A leucine sits on a helix of our target, with valines close by and acidic residues around them, so a binder meets greasy and charged surface side by side. The target is a DUF4219 domain-containing protein from Pentapetalae, and we start with a helical minibinder of 82 residues.

Here is the target: MASNGLSLNTPQTFTGENYQIWSVKMKSYLEAYDLWEFVMEDRLIQPLPANPTLAQIKAHSDEKTKKYKVKTIIQNSVSDSIFSKIIACETAKKAWETLKQEYQGSEQGRQNQILNLKRDFESLRMQDDETIAKYSDRISLIVNKIRLLGEDFKDDKIVEKILVTISE

Here is the starting binder: SVPLAESMLYFFRKIHRFSPSERAAARTIIAVLEAFLKILVNSGDPKEFSLIRLIRRLIRVLKESGDIERVFRLLEEYIANN

Predicted complex (target, then binder):
Amino acid sequence: MASNGLSLNTPQTFTGENYQIWSVKMKSYLEAYDLWEFVMEDRLIQPLPANPTLAQIKAHSDEKTKKYKVKTIIQNSVSDSIFSKIIACETAKKAWETLKQEYQGSEQGRQNQILNLKRDFESLRMQDDETIAKYSDRISLIVNKIRLLGEDFKDDKIVEKILVTISE
Amino acid sequence: SVPLAESMLYFFRKIHRFSPSERAAARTIIAVLEAFLKILVNSGDPKEFSLIRLIRRLIRVLKESGDIERVFRLLEEYIANN
């Protein structure tokens, strides 16, 4: 059974990997259903006035329903192990902030490592008494580290690096 | 791939022109080709299998005869036929 009564196509379950991609897709989903504002702001539901109009009663009910829906959507969008980290969160905002704090730094660190390795690749040059075989091994070590972090890095870039830098 | 073969031809001609001797150029080109072979074989990309076969042939030509002009012709044929 689908995990949502609001939509047939919720984002895939967050399992702790690729937080950046998951968070962007989940935000877009919630925006499409006018629920994202309940994540950004912990909106207080104003009590009904004395002798409310029918419009006031409906708006109050709609806002209360949206607040509970967004919390449920976030809770259902994560694996059971991650759910245990947000189970005590009373609001969607707190649940979202908890996931961000726990996982955004880890993803940011991975992306920073990839960027630093790409810079190392671009700056690498053959040393004066280094063989071409040893130079290519040093290039390959950097590229292997990039690939282990999950970044696609084509062999064509390695070959071109060697050709360009040995000819200078 | 054809773009890679074109790059090889360009830079191998440059190596040939600026090397102190035919033997020095051949040794440098062999070393480059052996490094490329290691990279491409470890990749295992089936699209590069024809280039891998060419590289092995180029290495063999250079080791047996040192004929750098033959290497250029073989690269030109590869580019023309692919």
């Amino acid at each position: 059974m689908a995990s949502n009564g609001l939509s047939l196509n919720t984002p895939q379950t967050f399992t702790g990997e690729n937080y950046q991609i998951w968070s962007v897709k989940m935000k877009s989903y919630l925006e499409a259903y006018d629920l994202w504002e309940f994540v950004m702001e912990d909106r207080l539901i104003q009590p009904l006035p004395a002798n409310p109009t029918l419009a006031q009663i409906k708006a109050h009910s709609d806002e209360k329903t949206k607040k509970y829906k967004v919390k449920t959507i976030i809770q259902n969008s994560v694996s059971d192990s991650i759910f245990s980290k947000i189970i005590a969160c009373e609001t969607a905002k707190k649940a979202w902030e908890t996931l961000k704090q726990e996982y955004q730094g880890s993803e940011q660190g991975r992306q920073n490592q990839i960027l630093n390795l790409k810079r190392d690749f671009e700056s690498l040059r053959m040393q004066d008494d280094e063989t071409i075989a040893k130079y290519s091994d040093r290039i390959s070590l950097i590229v292997n580290k990039i690939r282990l972090l999950g970044e696609d890095f084509k062999d064509d870039k390695i070959v071109e690096k060697i050709l360009v830098t040995i000819s200078e | 791939s054809v773009p890679l073969a074109e790059s090889m031809l360009y830079f191998f001609r440059k190596i040939h022109r600026f090397s102190p001797s035919e033997r020095a150029a051949a040794r440098t080109i062999i070393a480059v080709l052996e490094a490329f072979l290691k990279i491409l074989v470890n990749s295992g990309d089936p699209k590069e299998f024809s280039l891998i076969r060419l590289i092995r042939r180029l290495i063999r030509v250079l080791k047996e005869s040192g004929d750098i002009e033959r290497v250029f012709r073989l690269l030109e044929e590869y580019i023309a036929n692919n």

Nothing is measured in a lab: the structures are computed, and so is every outcome. That leucine is the target's Leu163. All swaps are made in the binder, each time on the best design so far, which we call the incumbent.

## Design 1: positions 28 and 32

We begin on the second helix, with threonine 28 to methionine and valine 32 to phenylalanine. Thr28 grazes the target's Ile132, and Val32 rests against it. Edited this way, the binder is predicted to bind far less strongly. It cannot be placed reliably on the target. Crowding is plausible, but either larger side chain could be responsible.

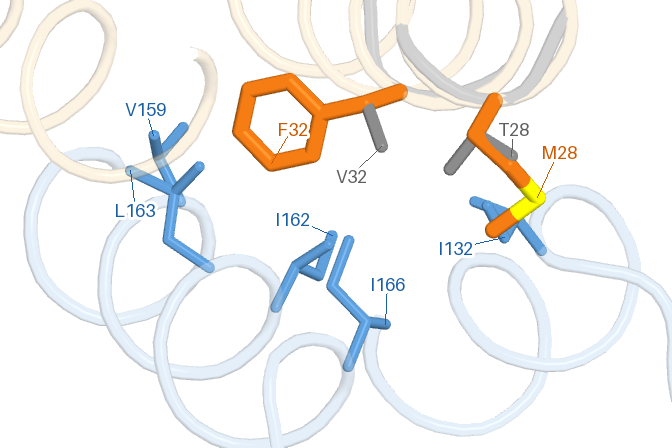
Threonine 28 to methionine and valine 32 to phenylalanine are laid onto the earlier pose, with old side chains gray, new ones orange, and target residues, including Ile132 and Ile166, blue. Each close-up shows one of several predicted models, with close polar atoms joined by dashes; a bond that most other predictions lack is treated as absent in the text.

## Design 2: position 32

Now take valine 32 to phenylalanine alone, at that same contact with the target's Ile132. The swap is predicted to be very detrimental to binding. Again no dependable pose emerges, so this swap suffices to do the damage. The ring probably needs more room than the site offers.

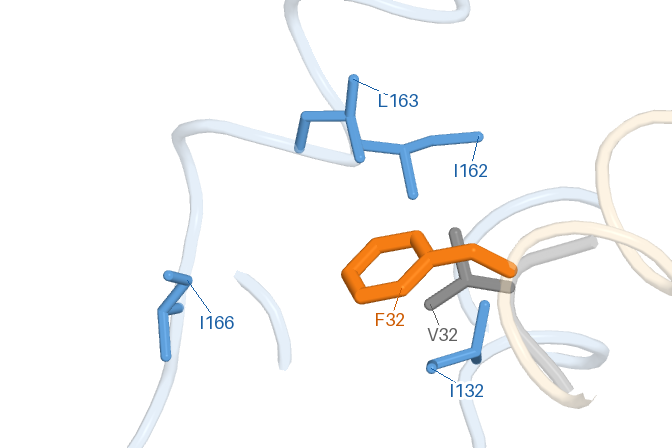
Valine 32 to phenylalanine appears with target residues Ile132, Ile162, Leu163 and Ile166.

## Design 3: position 11

On the first helix, Phe11 lies across the target's Leu163, Val164 and Ser167. Swapping phenylalanine 11 to valine loosens the incumbent's predicted grip. Valine reaches only Leu163, and the binder's Ser7 loses its hydrogen bond to the target's Glu160. Valine seems too short to span this patch.

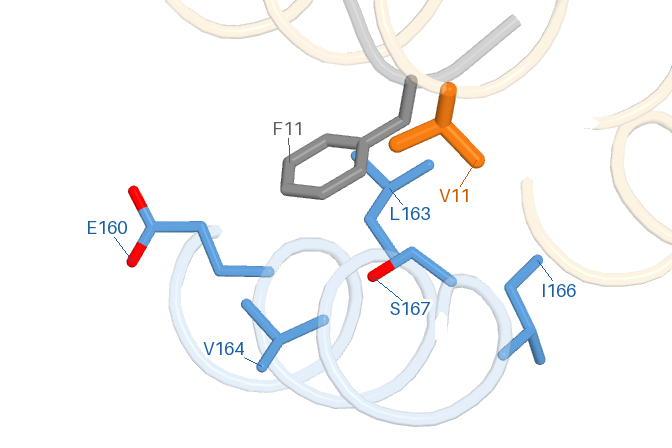
Phenylalanine 11 to valine appears with target residues including Leu163, Val164 and Ser167.

## Design 4: position 14

Next comes lysine 14 to histidine, where the lysine leans on the target's Ser167. With this swap, we expect weaker binding. The modelled placement is too uncertain for reading contacts, though a compact ring may substitute poorly for lysine's long, flexible chain.

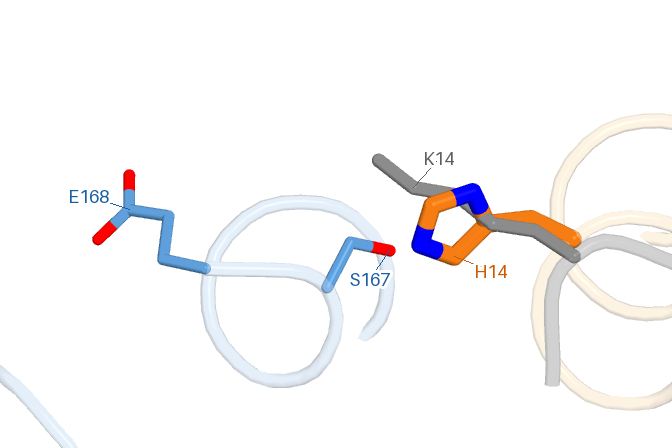
Lysine 14 to histidine is shown with the target's Ser167 and Glu168.

## Design 5: positions 8 and 38

Here methionine 8 to tyrosine accompanies lysine 38 to arginine. Met8 brushes the target's Leu163, while Lys38 forms a salt bridge with its Asp137. The pair is predicted to be detrimental to binding, and leaves no trustworthy pose. Arginine keeps the positive charge, but both swaps change shape, and we cannot divide the blame.

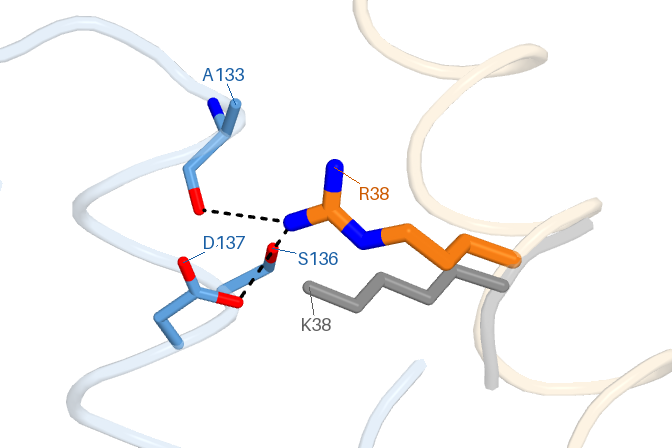
Lysine 38 to arginine is shown with the target's Ala133, Ser136 and Asp137.

## Design 6: positions 39 and 40

Consider isoleucine 39 to valine with leucine 40 to valine. Ile39 sits against the target's Asp155 and Ile158, and Leu40 just reaches Asp155. Together the swaps loosen the computed grip. No clear arrangement emerges, so thinner packing from the shorter side chains remains a guess.

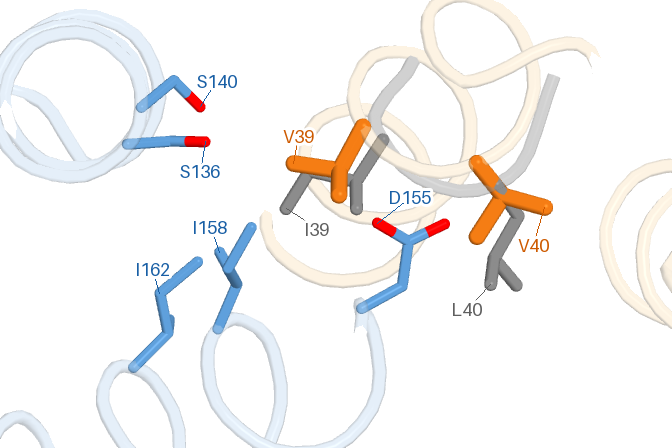
Isoleucine 39 to valine and leucine 40 to valine appear with target residues including Asp155 and Ile158.

## Design 7: position 7

The binder's Ser7 hydrogen-bonds to the target's Glu160. If we change serine 7 to glutamine, the binder is expected to bind less strongly. Glutamine still touches Glu160, but without the hydrogen bond. Its polar group likely sits too far out to reproduce serine's geometry.

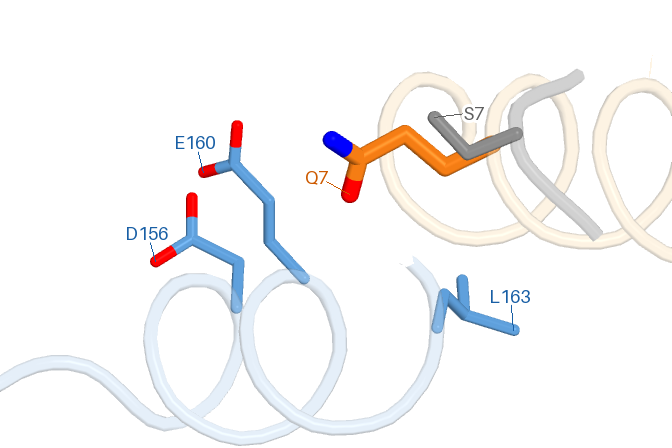
Serine 7 to glutamine is drawn with the target's Asp156, Glu160 and Leu163.

## Design 8: position 39

We return to isoleucine 39 to valine, now alone, at the contact with the target's Asp155 and Ile158. The swap is predicted to harm binding. The pose is again uncertain, but losing a single carbon is enough to matter, which suggests isoleucine's reach is useful here.

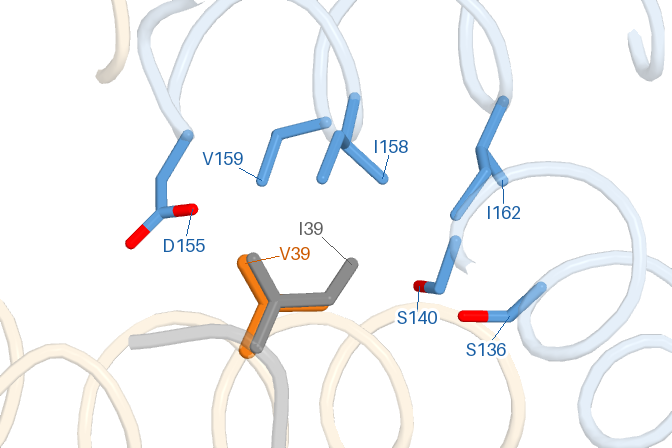
Isoleucine 39 to valine is drawn with target residues including Asp155, Ile158 and Ile162.

## Design 9: position 7

What about serine 7 to valine, at that hydrogen bond to the target's Glu160? This greatly loosens the predicted grip, and the binder finds no convincing placement. Valine's side chain cannot hydrogen-bond. Taken with glutamine, it suggests this position needs something both small and polar.

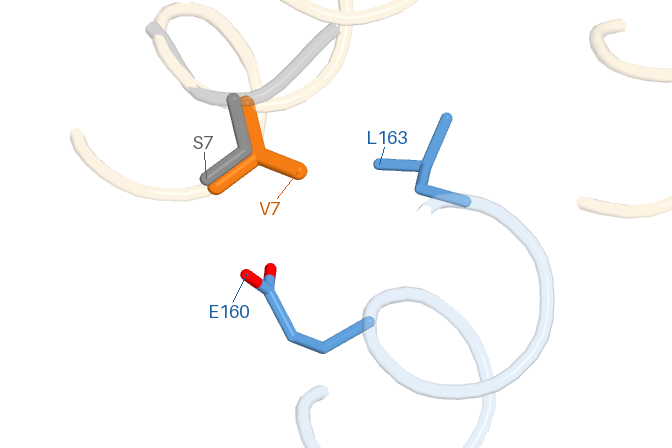
Serine 7 to valine is laid onto the earlier pose, with the target's Glu160 and Leu163.

## Design 10: position 18

Next is phenylalanine 18 to lysine, on the first helix, where the ring makes no lasting contact with the target. So edited, the binder is predicted to bind far more strongly. Lys18 donates a hydrogen bond to the backbone of the target's Ser167, at the end of a helix. Exposed carbonyls at such ends suit a positive side chain, which may explain the gain. This design becomes the incumbent.

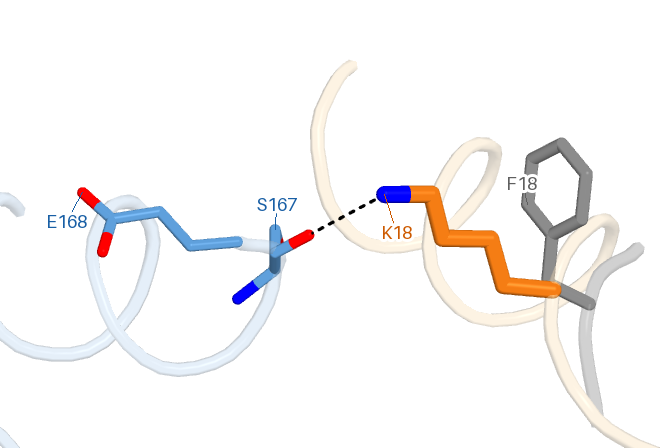
Phenylalanine 18 to lysine appears with the target's Ser167 and Glu168.

## Design 11: positions 14 and 48

Now we pair lysine 14 to glutamine with glutamate 48 to tyrosine. Lys14 rests on the target's Ser167, while Glu48, on the third helix, sits near the target's similarly negative Asp156. The pair is predicted to be roughly neutral for binding.

Tyr48 lies against the target's Asp155 and Asp156 and hydrogen-bonds to the latter. However, Gln14 only skims Ser167, and the binder's Ser43 loses its hydrogen bond to Asp155. Gains and losses may cancel. Neither swap is kept from this design.

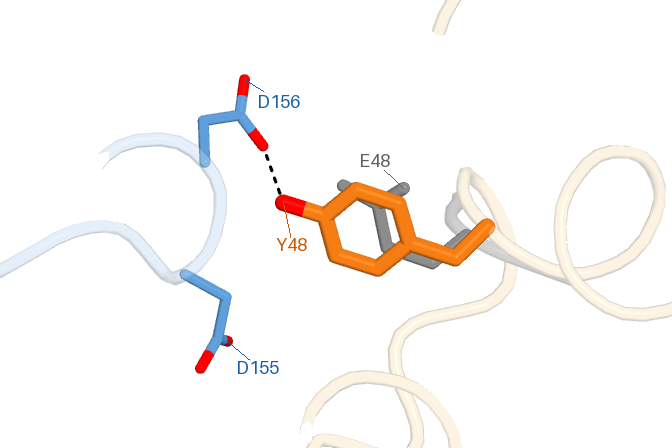
Glutamate 48 to tyrosine appears with the target's Asp155 and Asp156.

## Design 12: position 11

We revisit the ring covering the target's Leu163, Val164 and Ser167, with phenylalanine 11 to histidine. Grafting this onto the incumbent improves its predicted grip. Histidine keeps those contacts and adds a hydrogen bond to Ser167. Elsewhere, the binder's Lys18 gains a hydrogen bond to the target's Glu168 backbone, and Val32 meets the target's Ile166.

Unlike valine, histidine apparently preserves the ring's coverage while offering a polar partner. The new incumbent carries His11 and Lys18.

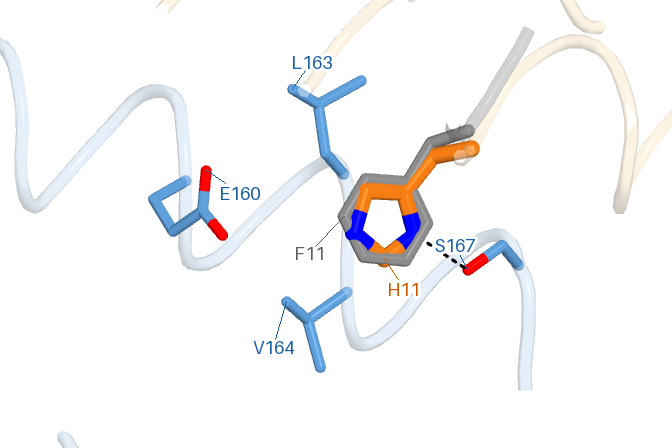
Phenylalanine 11 to histidine is shown with the target's Glu160, Leu163, Val164 and Ser167.

## Design 13: position 31

On the second helix, Ala31 nestles against the target's Ile132. Change alanine 31 to valine, and the binder is expected to bind far less strongly. Valine still touches Ile132, so the contacts alone do not explain the drop. Perhaps a branched side chain prevents the helices from seating closely.

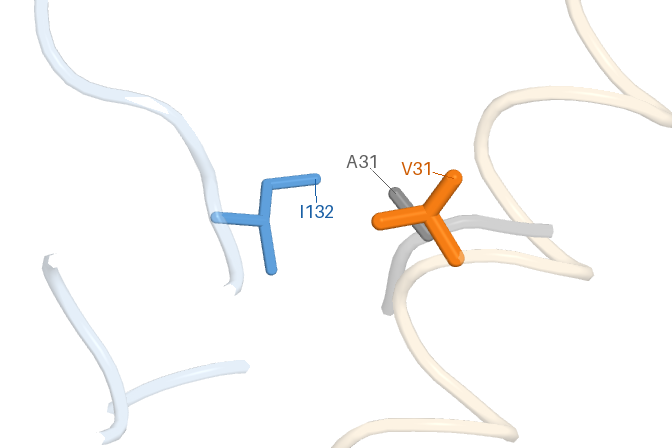
Alanine 31 to valine is shown with the target's Ile132.

## Design 14: position 12

Back on the first helix, we try phenylalanine 12 to isoleucine, where the ring presses on the target's Leu163. The swap is predicted to be detrimental to binding. Isoleucine keeps no consistent contact with the target, so being hydrophobic seems insufficient without the ring's reach.

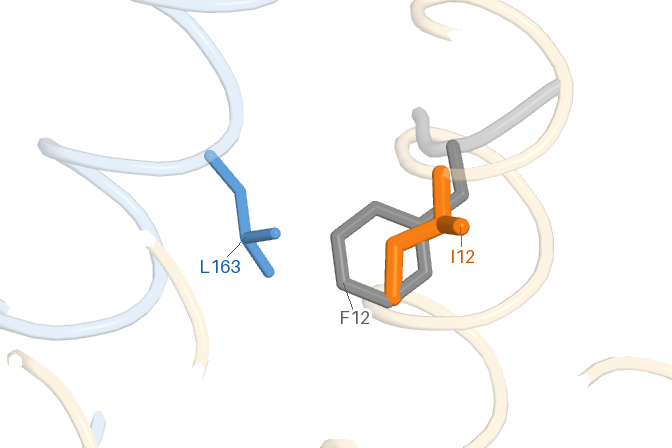
Phenylalanine 12 to isoleucine is drawn with the target's Leu163.

## Design 15: positions 12 and 14

Here we combine phenylalanine 12 to arginine with lysine 14 to asparagine. The old residues touch the target's Leu163 and Ser167, respectively. The combination sharply loosens the computed grip.

Arg12 makes no stable contact, although Asn14 still meets Ser167. The binder's His11 and Ile15 both lose hold of that serine, with His11 hydrogen-bonding to the target's Glu160 instead, while Lys18 settles against Ser167. The first helix may be seated differently, but we cannot pin that on either swap.

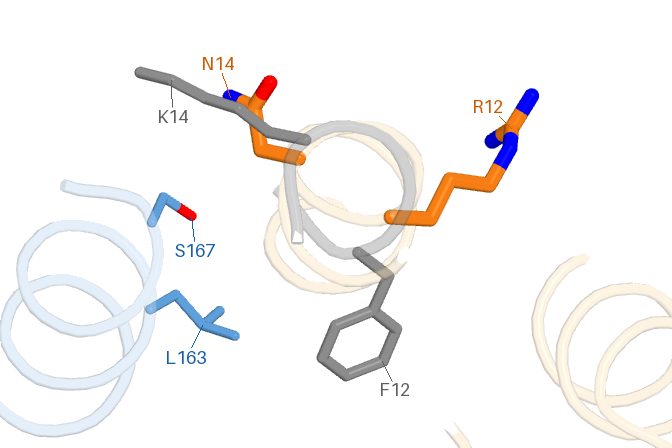
Phenylalanine 12 to arginine and lysine 14 to asparagine are drawn with the target's Leu163 and Ser167.

## Design 16: positions 36 and 48

Now phenylalanine 36 to isoleucine joins glutamate 48 to tyrosine. Phe36, on the second helix, contacts the target's Val159, Ile162 and Leu163, and Glu48 lies near its Asp156. With both swaps, the binder is predicted to bind more strongly.

Ile36 keeps Val159 and Leu163 but gives up Ile162, and Tyr48 hydrogen-bonds to Asp156. The binder's Leu40 gains contact with Val159, while its Ser43 loses the hydrogen bond to the target's Asp155. Relief of charge repulsion and repacking may both contribute, though neither swap is tested alone. Both are kept.

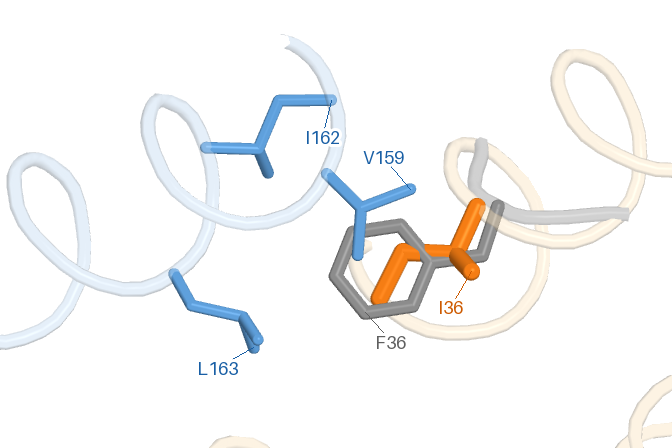
Phenylalanine 36 to isoleucine is shown with the target's Val159, Ile162 and Leu163.

## The overall picture

That last incumbent is our best design, with predicted binding far better than at the start. It carries phenylalanine 11 to histidine, phenylalanine 18 to lysine, phenylalanine 36 to isoleucine and glutamate 48 to tyrosine.

Here is its sequence: SVPLAESMLYHFRKIHRKSPSERAAARTIIAVLEAILKILVNSGDPKYFSLIRLIRRLIRVLKESGDIERVFRLLEEYIANN

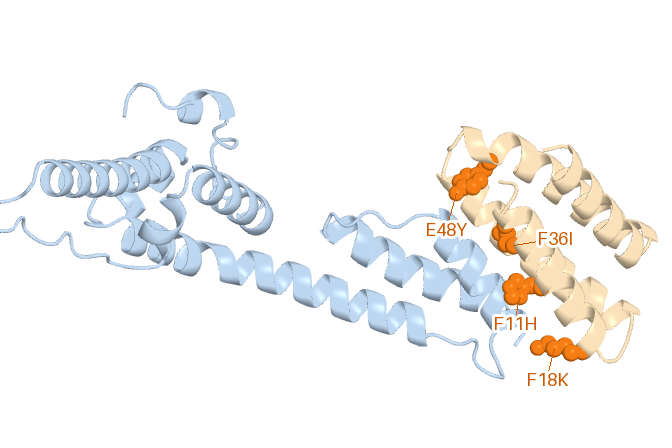
The whole final complex shows the target in pale blue and the binder in pale orange, with side chains that differ from the start as orange spheres.

So what does this target want? The predictions favor a closely fitted hydrophobic center. The binder's Leu4, Met8, Phe12, Ile36 and Leu40 cover the target's Val159 and Leu163, with a ring preferred at position 12. Small Ala31 and Val32 suit the target's Ile132, while Ile39 reaches its Asp155 and Ile158.

Around that center, they favor well-placed polar groups: serine at 7 for the target's Glu160, histidine at 11 and lysine at 14 for Ser167, and lysine at 18 for the nearby backbone. The best design also keeps Lys38 paired with the target's Asp137 and offers Tyr48 to its Asp156, a swap favored in company with Ile36.

They argue against adding bulk at binder positions 31 and 32, shortening the side chains at 11, 12 and 39, or giving up the small hydrogen-bonding side chain at 7.